The target was an Imm7 family immunity protein from Micromonosporaceae, or possibly one domain of it.

Target sequence: MYELHGWITLLDNTYESNFDTLDPMIQQLNSLINKAHWTTMSVELRPLNGTYHLSVDINANRKRDEARLADEILQFVADHLSGSYGILHDRDDERSDPPGPNAFRVRVIRRGQIVQESDNFLSPCRPLIED

Starting antibody Fv, numbered sequentially along each chain: VH: QVQLVQSGAEVKKPGASVKVSCKASGYSLSIGFVSWVRQAPGQGLEWMGVIYDPDDYYYAQKLQGRVTMTTDTSTSTAYMELRSLRSDDTAVYYCARTLFGVLFVWGQGTTVTVSS VL: DIQMTQSPSSLSASVGDRVTITCRASEDISNDLSWYQQKPGKAPKLLIYAADSLNTGVPSRFSGSGSGTDFTLTISSLQPEDFATYYCQQDYDGTTFGQGTKLEIK

Backbone model:
């Protein structure tokens, strides 16, 4: 099982939201996302409360090319929209590297960097949440 | 704001190896997502390969067995090593940040000359 | 490998001319095509990706069109800084460049 959940608030190279410079980069990002076709992935990019918001979700039987696309989106944002910030969580039950198969890897995007952080809430085990 | 800065020119003899570095500088960096492209004097662009991460890379079939691409996350540097050099490997070698198959940002190029 | 063939190999034109360069793929590559400009002694620069999407900072006189196997780069009114060599590149299966088109001043 592979799952990824994340969101990014999209900002240019400044702290302020600037729709004149953001709209061309948003069109660029949307064009790149639309080059690919996906069955187990949802990517939504839309205006929300005066800013552009990107959400990404993957739920698949195993890690596939969708995970690389998610990483390419992160890297494009880091490279070209360096004011952006956000968080992605992913879990791969076949993962051998830290944090292992039973925990979420947390990646934080800010100031043009992608940094892996500890999950202080769901680590080391995924909690079972029942109705 | 990402810039790619490559290592300096190299002169090599046939049979030697060369290792070219490509350091990302400026505001953003993560590892990988780097293509290597070469251009012989007076010729067009020739794709050599791409590295996304240590376990996800592809080399041009022509260069299989002679090329290795690596990254060092601690220094934000990608490397391309070409072994068993021949005179027709004389070229300018470029690295390029590659996302979605598109080469967005290019390094300045590294001239490698292979001569007896 | 997917072969990319550019036409013409070179051309001469005057400032203000409309210029068209074509690129043909040996098989259907959808819209997975980019155009690059290279000036002597410089690295290539991305102009257009996804066949028709203009990269940020590229002047609007540049445009791309096509899908499948036949693609076109157009410069609507040639400027002095546009004299360069132009390359197409596919990313549908691996990566292949066209052989280049040299655009010279008349």
């Amino acid at each position: 099982m592979y799952e990824l959940h994340g969101w990014i608030t999209l900002l240019d190279n400044t702290y302020e939201s600037n729709f004149d410079t953001l709209d061309p980069m948003i069109q660029q990002l949307n064009s790149l996302i639309n080059k690919a076709h996906w069955t187990t992935m949802s990517v939504e990019l839309r205006p929300l409360n005066g800013t552009y918001h990107l959400s990404v979700d993957i739920n698949a039987n195993r890690k596939r090319d969708e995970a690389r696309l998610a990483d390419e989106i992160l890297q494009f944002v880091a490279d070209h929209l360096s004011g952006s910030y956000g968080i992605l969580h992913d879990r791969d039950d076949e993962r051998s590297d830290p944090p292992g198969p039973n925990a979420f890897r947390v990646r934080v995007i800010r100031r043009g960097q992608i940094v892996q952080e500890s999950d202080n809430f769901l680590s080391p085990c995924r909690p079972l949440i029942e109705d | 704001q990402v810039q790619l800065v490559q290592s300096g020119a190299e002169v090599k003899k046939p049979g030697a190896s060369v290792k070219v570095s490509c350091k990302a500088s400026g505001y953003s960096l993560s590892i990988g997502f780097v293509s290597w492209v070469r251009q012989a004097p007076g010729q067009g662009l020739e794709w050599m390969g791409v590295i996304y991460d240590p376990d996800d890379y592809y080399y041009a079939q022509k260069l299989q067995g002679r090329v290795t691409m690596t990254t060092d996350t601690s220094t934000s540097t990608a490397y391309m090593e070409l072994r068993s050099l021949r005179s027709d490997d004389t070229a300018v070698y470029y690295c390029a940040r590659t996302l979605f198959g598109v080469l967005f940002v290019w390094g300045q190029g590294t001239t490698v000359t292979v001569s007896s | 490998d997917i072969q990319m063939t550019q036409s013409p190999s070179s051309l001469s034109a005057s400032v203000g001319d409309r210029v068209t360069i074509t690129c043909r793929a040996s098989e259907d590559i959808s819209n997975d095509l980019s155009w690059y400009q290279q000036k002597p002694g410089k690295a290539p620069k991305l102009l257009i990706y996804a066949a028709d999407s203009l990269n940020t900072g590229v002047p609007s006189r540049f445009s791309g069109s096509g899908s499948g196997t036949d693609f076109t780069l157009t410069i609507s009114s040639l400027q002095p800084e546009d004299f360069a060599t132009y390359y197409c590149q596919q990313d549908y299966d691996g990566t292949t460049f066209g052989q280049g088109t040299k655009l010279e001043i008349k």

All structures and effects described here were predicted, and none rests on a binding measurement.

## Mutant 1

The first mutant was heavy L29K + light D32K + light S53K. Light D32 had formed a salt bridge with target K35, while heavy L29 and light S53 only grazed target G112 and S31, respectively. With these replacements, predicted binding fell sharply, and the starting sequence remained the working design. No reliable pose emerged. Turning an acidic partner of K35 into another lysine probably exchanged attraction for repulsion, though that replacement was not tested alone.

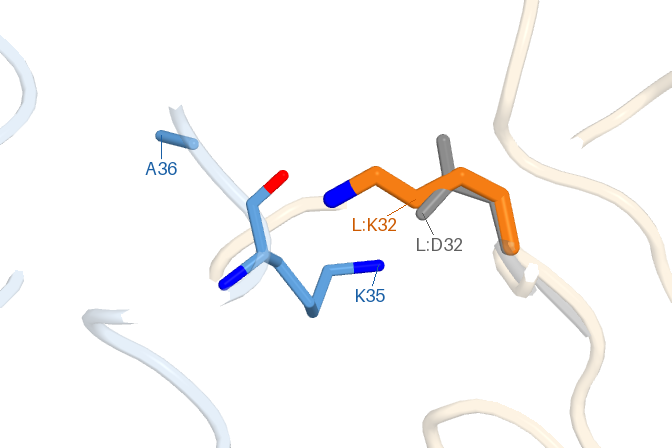
Light D32K near target K35 and A36, with the mutant laid onto the earlier pose (old side chain gray, new one orange, target residues blue). Each close-up shows one of several predicted models, with close polar atoms joined by dashes; the description keeps to bonds found in a majority of the models.

## Mutant 2

Heavy D56W + heavy F104S replaced a salt-bridge partner of target R68 and a ring that rested on target L32 and F76. In the model, the pair appeared to leave the antibody much worse at binding. The complex could not be placed with confidence. Tryptophan cannot supply the lost charge and serine offers little nonpolar surface, so either could have been responsible.

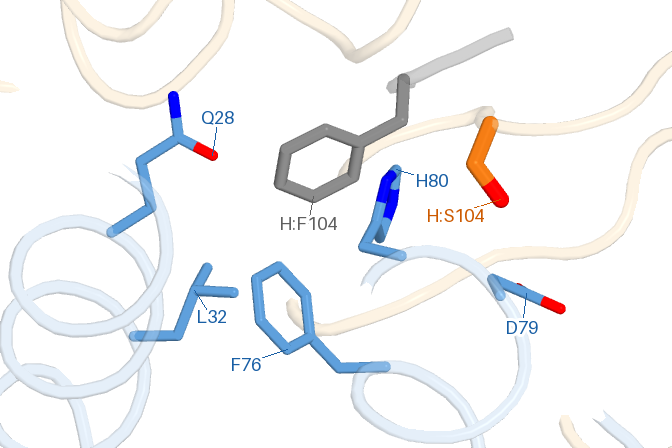
Heavy F104S with target Q28, L32, F76, D79 and H80.

## Mutant 3

In heavy L29K + heavy I31V + heavy Y52R, the main contact affected was the tyrosine's packing against target R68. Heavy L29 had skimmed target G112, and heavy I31 had no stable contact. The mutant showed reduced predicted binding. Heavy R52 still lay against R68, bringing two positive charges together, and the other new residues made no lasting contact. Heavy Y58 lost its hydrogen bond to R68, and heavy F33 its contact with target D71. These losses may have contributed, but no single replacement could be blamed.

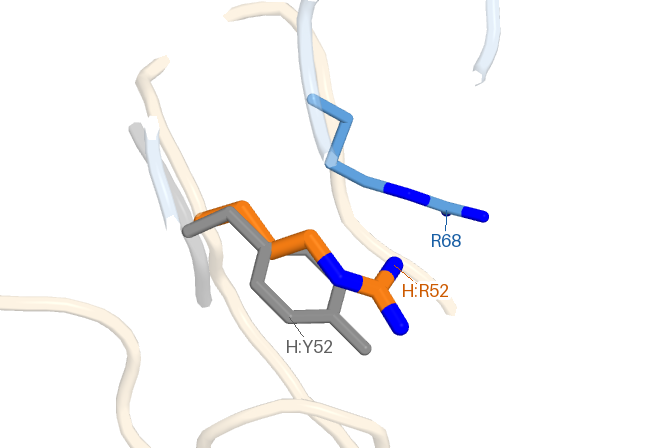
Heavy Y52R beside target R68.

## Mutant 4

Next came heavy Y27L + heavy F100Q + light S53H. Heavy Y27 had lain against target S82, R111 and G112, and light S53 had brushed target S31. Heavy F100 had nestled among target L32, L69, E72, I73 and F76, with a backbone hydrogen bond to E72. Making these replacements drove predicted binding far down, leaving no trustworthy pose. A polar glutamine in that largely hydrophobic pocket was the likeliest cause.

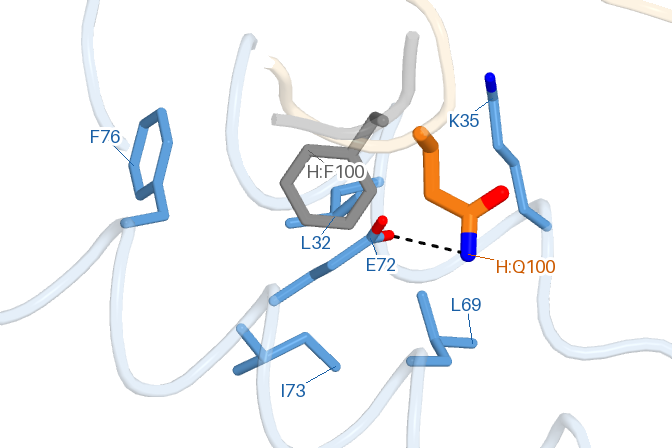
Heavy F100Q among target L32, K35, L69, E72, I73 and F76.

## Mutant 5

Heavy S28T + heavy F33Y + heavy F100V revisited the pocket. Heavy S28 had also hydrogen-bonded to target D79, and heavy F33 had covered target D71, E72 and Q75. The combination appeared to make the modelled antibody a far poorer binder, again without a dependable pose. The first two replacements were conservative, which suggested that the pocket needed the reach of a ring as well as nonpolar character.

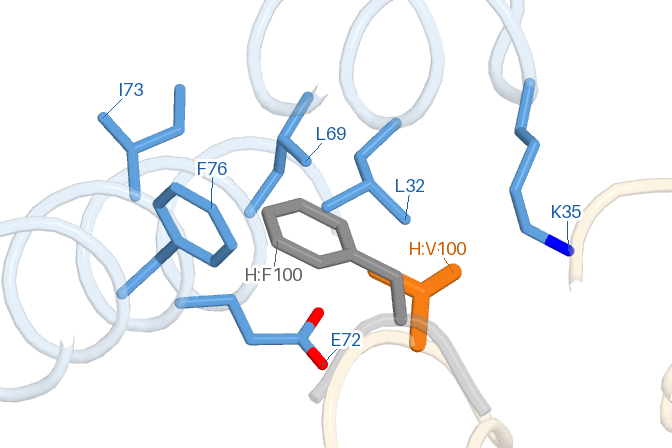
Heavy F100V, laid onto the earlier pose, among target L32, K35, L69, E72, I73 and F76.

## Mutant 6

Heavy L29K + heavy T98V changed residues that had only marginal contact with target G112 and E72, respectively. This mutant showed essentially unchanged predicted binding and was not kept. Neither new side chain held a contact. Hydrogen bonds from heavy S30 to target Q75 and from heavy Y58 to target R68 disappeared, so they seemed dispensable.

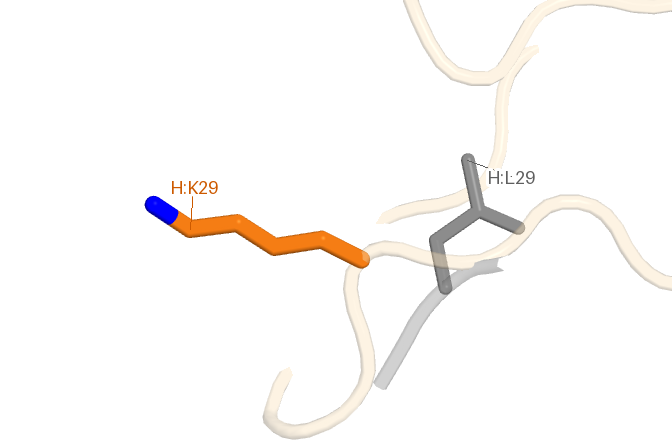
Heavy L29K, with the old binder laid onto the new pose and no target residue close enough to draw.

## Mutant 7

Heavy Y58K + heavy L103F replaced a tyrosine hydrogen-bonded to target R68 and a leucine with no regular target contact. With this pair, predicted binding went up, and the mutant became the working design. Neither new residue engaged the target consistently, and heavy S30 lost its bond to target Q75. The contacts did not explain the gain, although heavy F103 might have supported the CDR-H3 loop from within.

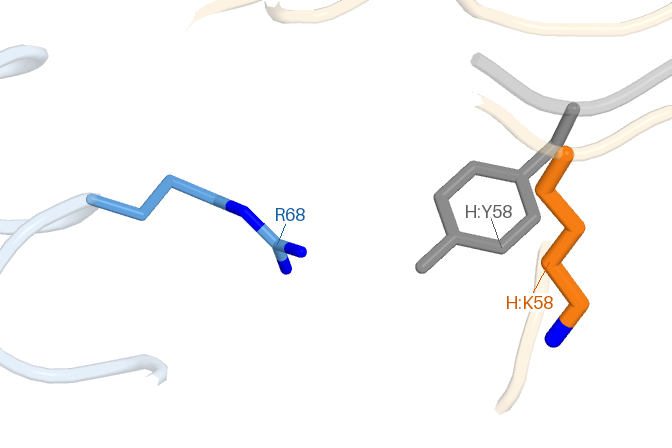
Heavy Y58K near target R68.

## Mutant 8

Heavy L99I + heavy F104L + light T56A was built on that design. Heavy L99 had touched target E72, Q75 and F76, and heavy F104 target L32 and F76. Light T56 had rested on target M25 and hydrogen-bonded to target Q28. In the model, the set appeared to weaken binding. Heavy I99 traded Q75 for L32, heavy L104 kept only F76, and light A56 lost the hydrogen bond. Heavy F100 shifted off F76 and met target I33, while light A50 reached target K35. Poorer coverage of the hydrophobic patch and the missing bond plausibly outweighed these additions.

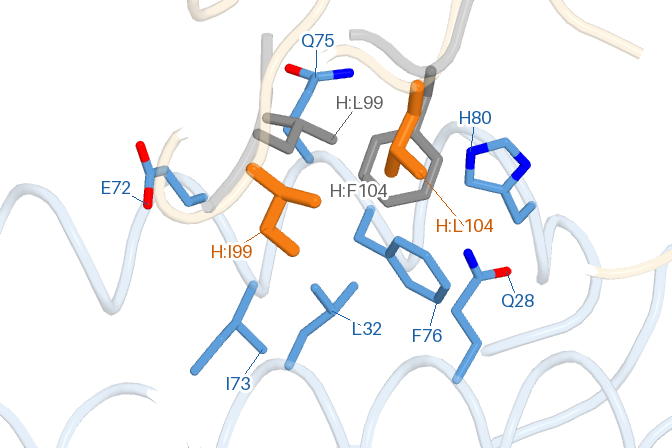
Heavy L99I and heavy F104L with target Q28, L32, E72, I73, Q75, F76 and H80.

## Mutant 9

The replacements were heavy Y27G + heavy F104Y + light S53D. In the working design, heavy Y27 lay on target Q75, heavy F104 on target L32 and F76, and light S53 just reached target S31. The mutant showed about the same predicted binding and was set aside.

Heavy G27 only grazed target G112. Heavy Y104 left L32, contacted target F76, D79 and H80, and hydrogen-bonded to D79. Light D53 bonded to S31, heavy Y52 to target E72, and heavy D53 formed a salt bridge with target K63. However, heavy L99 lost its packing on Q75, and heavy F100 on E72 and F76. The polar gains may simply have offset the lost packing.

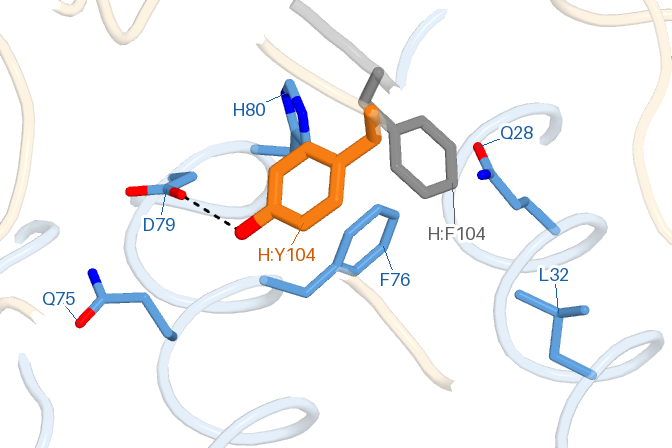
Heavy F104Y with target Q28, L32, Q75, F76, D79 and H80.

## Mutant 10

Heavy L29Y + heavy F33I altered a leucine that by then had no stable contact and a ring spanning target R68, D71 and E72. With both made, predicted binding dropped steeply. Heavy Y29 reached target Q113, while heavy I33 packed only on E72 and made a backbone hydrogen bond to target Q75. Heavy F100 and F104 both came off target F76, and heavy F100 lost a backbone bond to target K35. The changes in CDR-H1 seemed to have unseated the hydrophobic center.

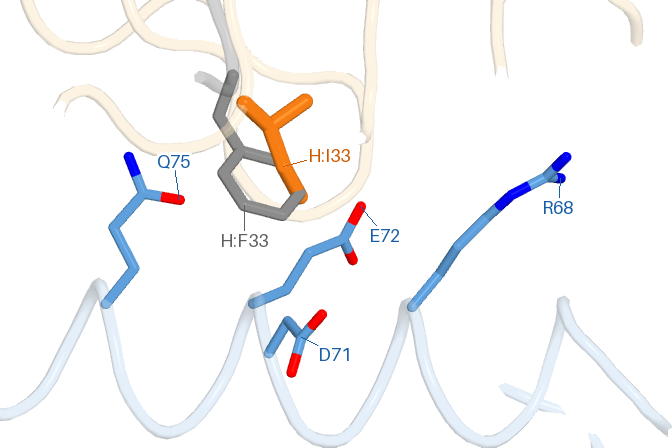
Heavy F33I with target R68, D71, E72 and Q75.

## Mutant 11

In heavy Y27H + heavy Y52R + heavy T98V, the old residues had lain on target Q75, packed against target R68 and brushed target E72, respectively. The model suggested that this set left the antibody better at binding, and it became the working design. Heavy H27 settled on target S82, heavy V98 still grazed E72, and heavy R52 lay against R68 despite their like charges. Heavy Y52R had accompanied a decline in mutant 3, and heavy T98V no change in mutant 6. The histidine was therefore a candidate for the gain, but the background had also changed.

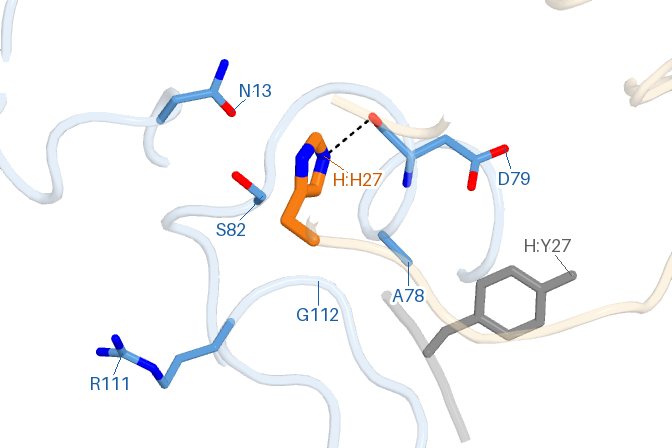
Heavy Y27H with target N13, A78, D79, S82, R111 and G112, the old binder laid onto the new pose.

## Mutant 12

Heavy R97V + heavy V102F + light N55R followed. Heavy R97 had packed on target Q75 and D79 and formed a salt bridge with the latter. Heavy V102 had skimmed target L32 and K35, and light N55 had hydrogen-bonded to target Q28. The mutant showed greatly reduced predicted binding, with no credible pose. Loss of the salt bridge was a likely contributor, and the two bulkier residues may have crowded the interface.

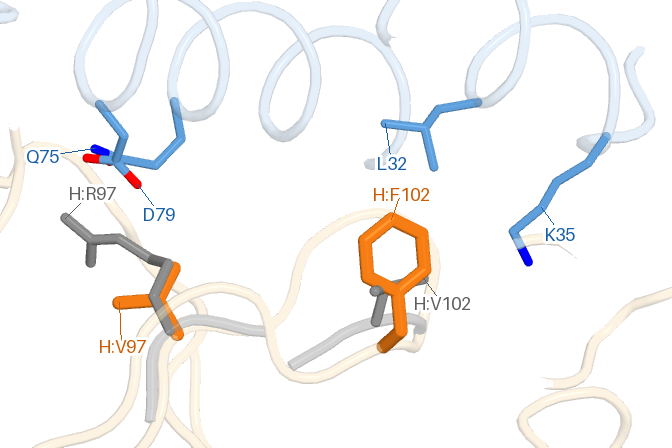
Heavy R97V and heavy V102F, laid onto the earlier pose, with target L32, K35, Q75 and D79.

## Mutant 13

Heavy R52K + heavy D56A + light D91S changed the arginine lying against target R68 and two aspartates that formed salt bridges with target R68 and K35, respectively. With these replacements, predicted binding went down heavily, and the pose became uncertain. Removing both acids probably left the target's positive charges poorly compensated, particularly with heavy position 52 still basic.

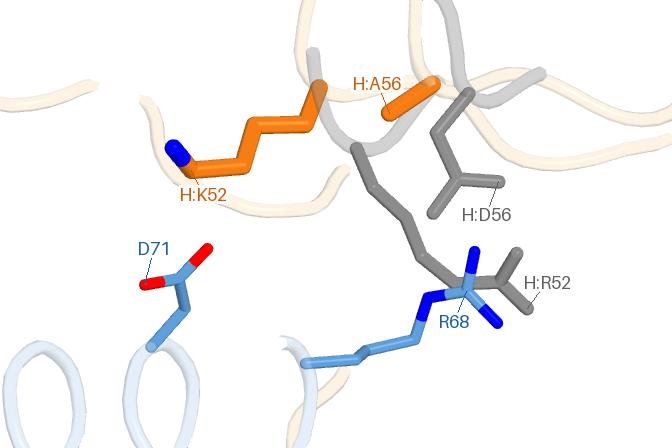
Heavy R52K and heavy D56A with target R68 and D71.

## Mutant 14

Heavy L29K + light S53K replaced residues that grazed target G112 and Q113, and target S31, respectively. In the model, the pair appeared to leave binding no better or worse, and it was not adopted. Both lysines kept the same faint contacts. Their tolerance here pointed to light D32K as the main liability in mutant 1, although the backgrounds differed.

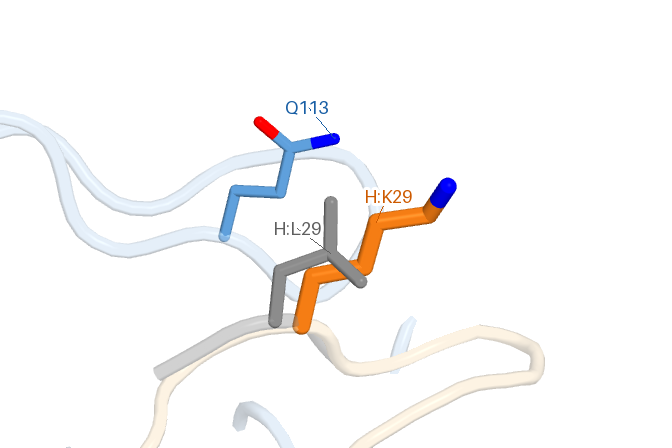
Heavy L29K near target Q113.

## The final design

Mutant 11 was the best overall, carrying heavy Y27H + Y52R + Y58K + T98V + L103F and an unchanged light chain. It had a confidently modelled interface and was predicted to bind far better than the start.

Final sequence: VH: QVQLVQSGAEVKKPGASVKVSCKASGHSLSIGFVSWVRQAPGQGLEWMGVIRDPDDYKYAQKLQGRVTMTTDTSTSTAYMELRSLRSDDTAVYYCARVLFGVFFVWGQGTTVTVSS VL: DIQMTQSPSSLSASVGDRVTITCRASEDISNDLSWYQQKPGKAPKLLIYAADSLNTGVPSRFSGSGSGTDFTLTISSLQPEDFATYYCQQDYDGTTFGQGTKLEIK

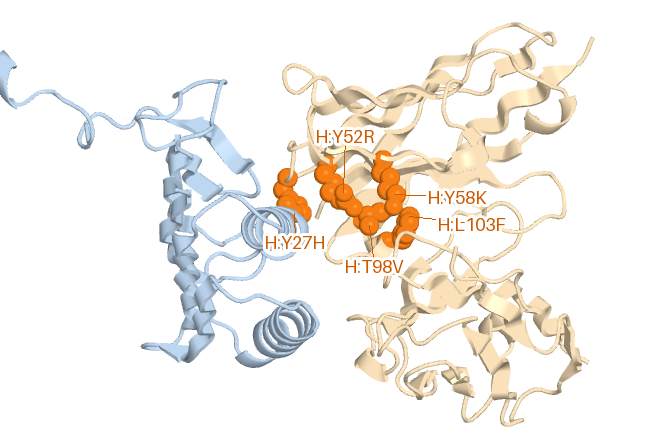
The final complex, with the target pale blue, the binder pale orange and side chains that differ from the start as orange spheres.

## What the target wanted

The predictions favored a hydrophobic center on the target's helices: heavy F100 in the pocket around target L32, L69, I73 and F76, with heavy L99 and an aromatic residue at heavy 104 beside it. They also favored the ring of heavy F33 over target D71, E72 and Q75.

Around that center, they favored complementary charges: heavy R97 for target D79, heavy D56 for target R68, and light D32 and D91 for target K35. Light Y49, N55 and T56 covered the edge around target M25 and Q28.

Mutants that shrank the central rings or removed salt bridges consistently fared worse in the model, though each carried several replacements. Heavy 27, 29 and 58 and light 53 looked like the safer places to explore, and extra hydrogen bonds offered no predicted gain when central packing was lost with them.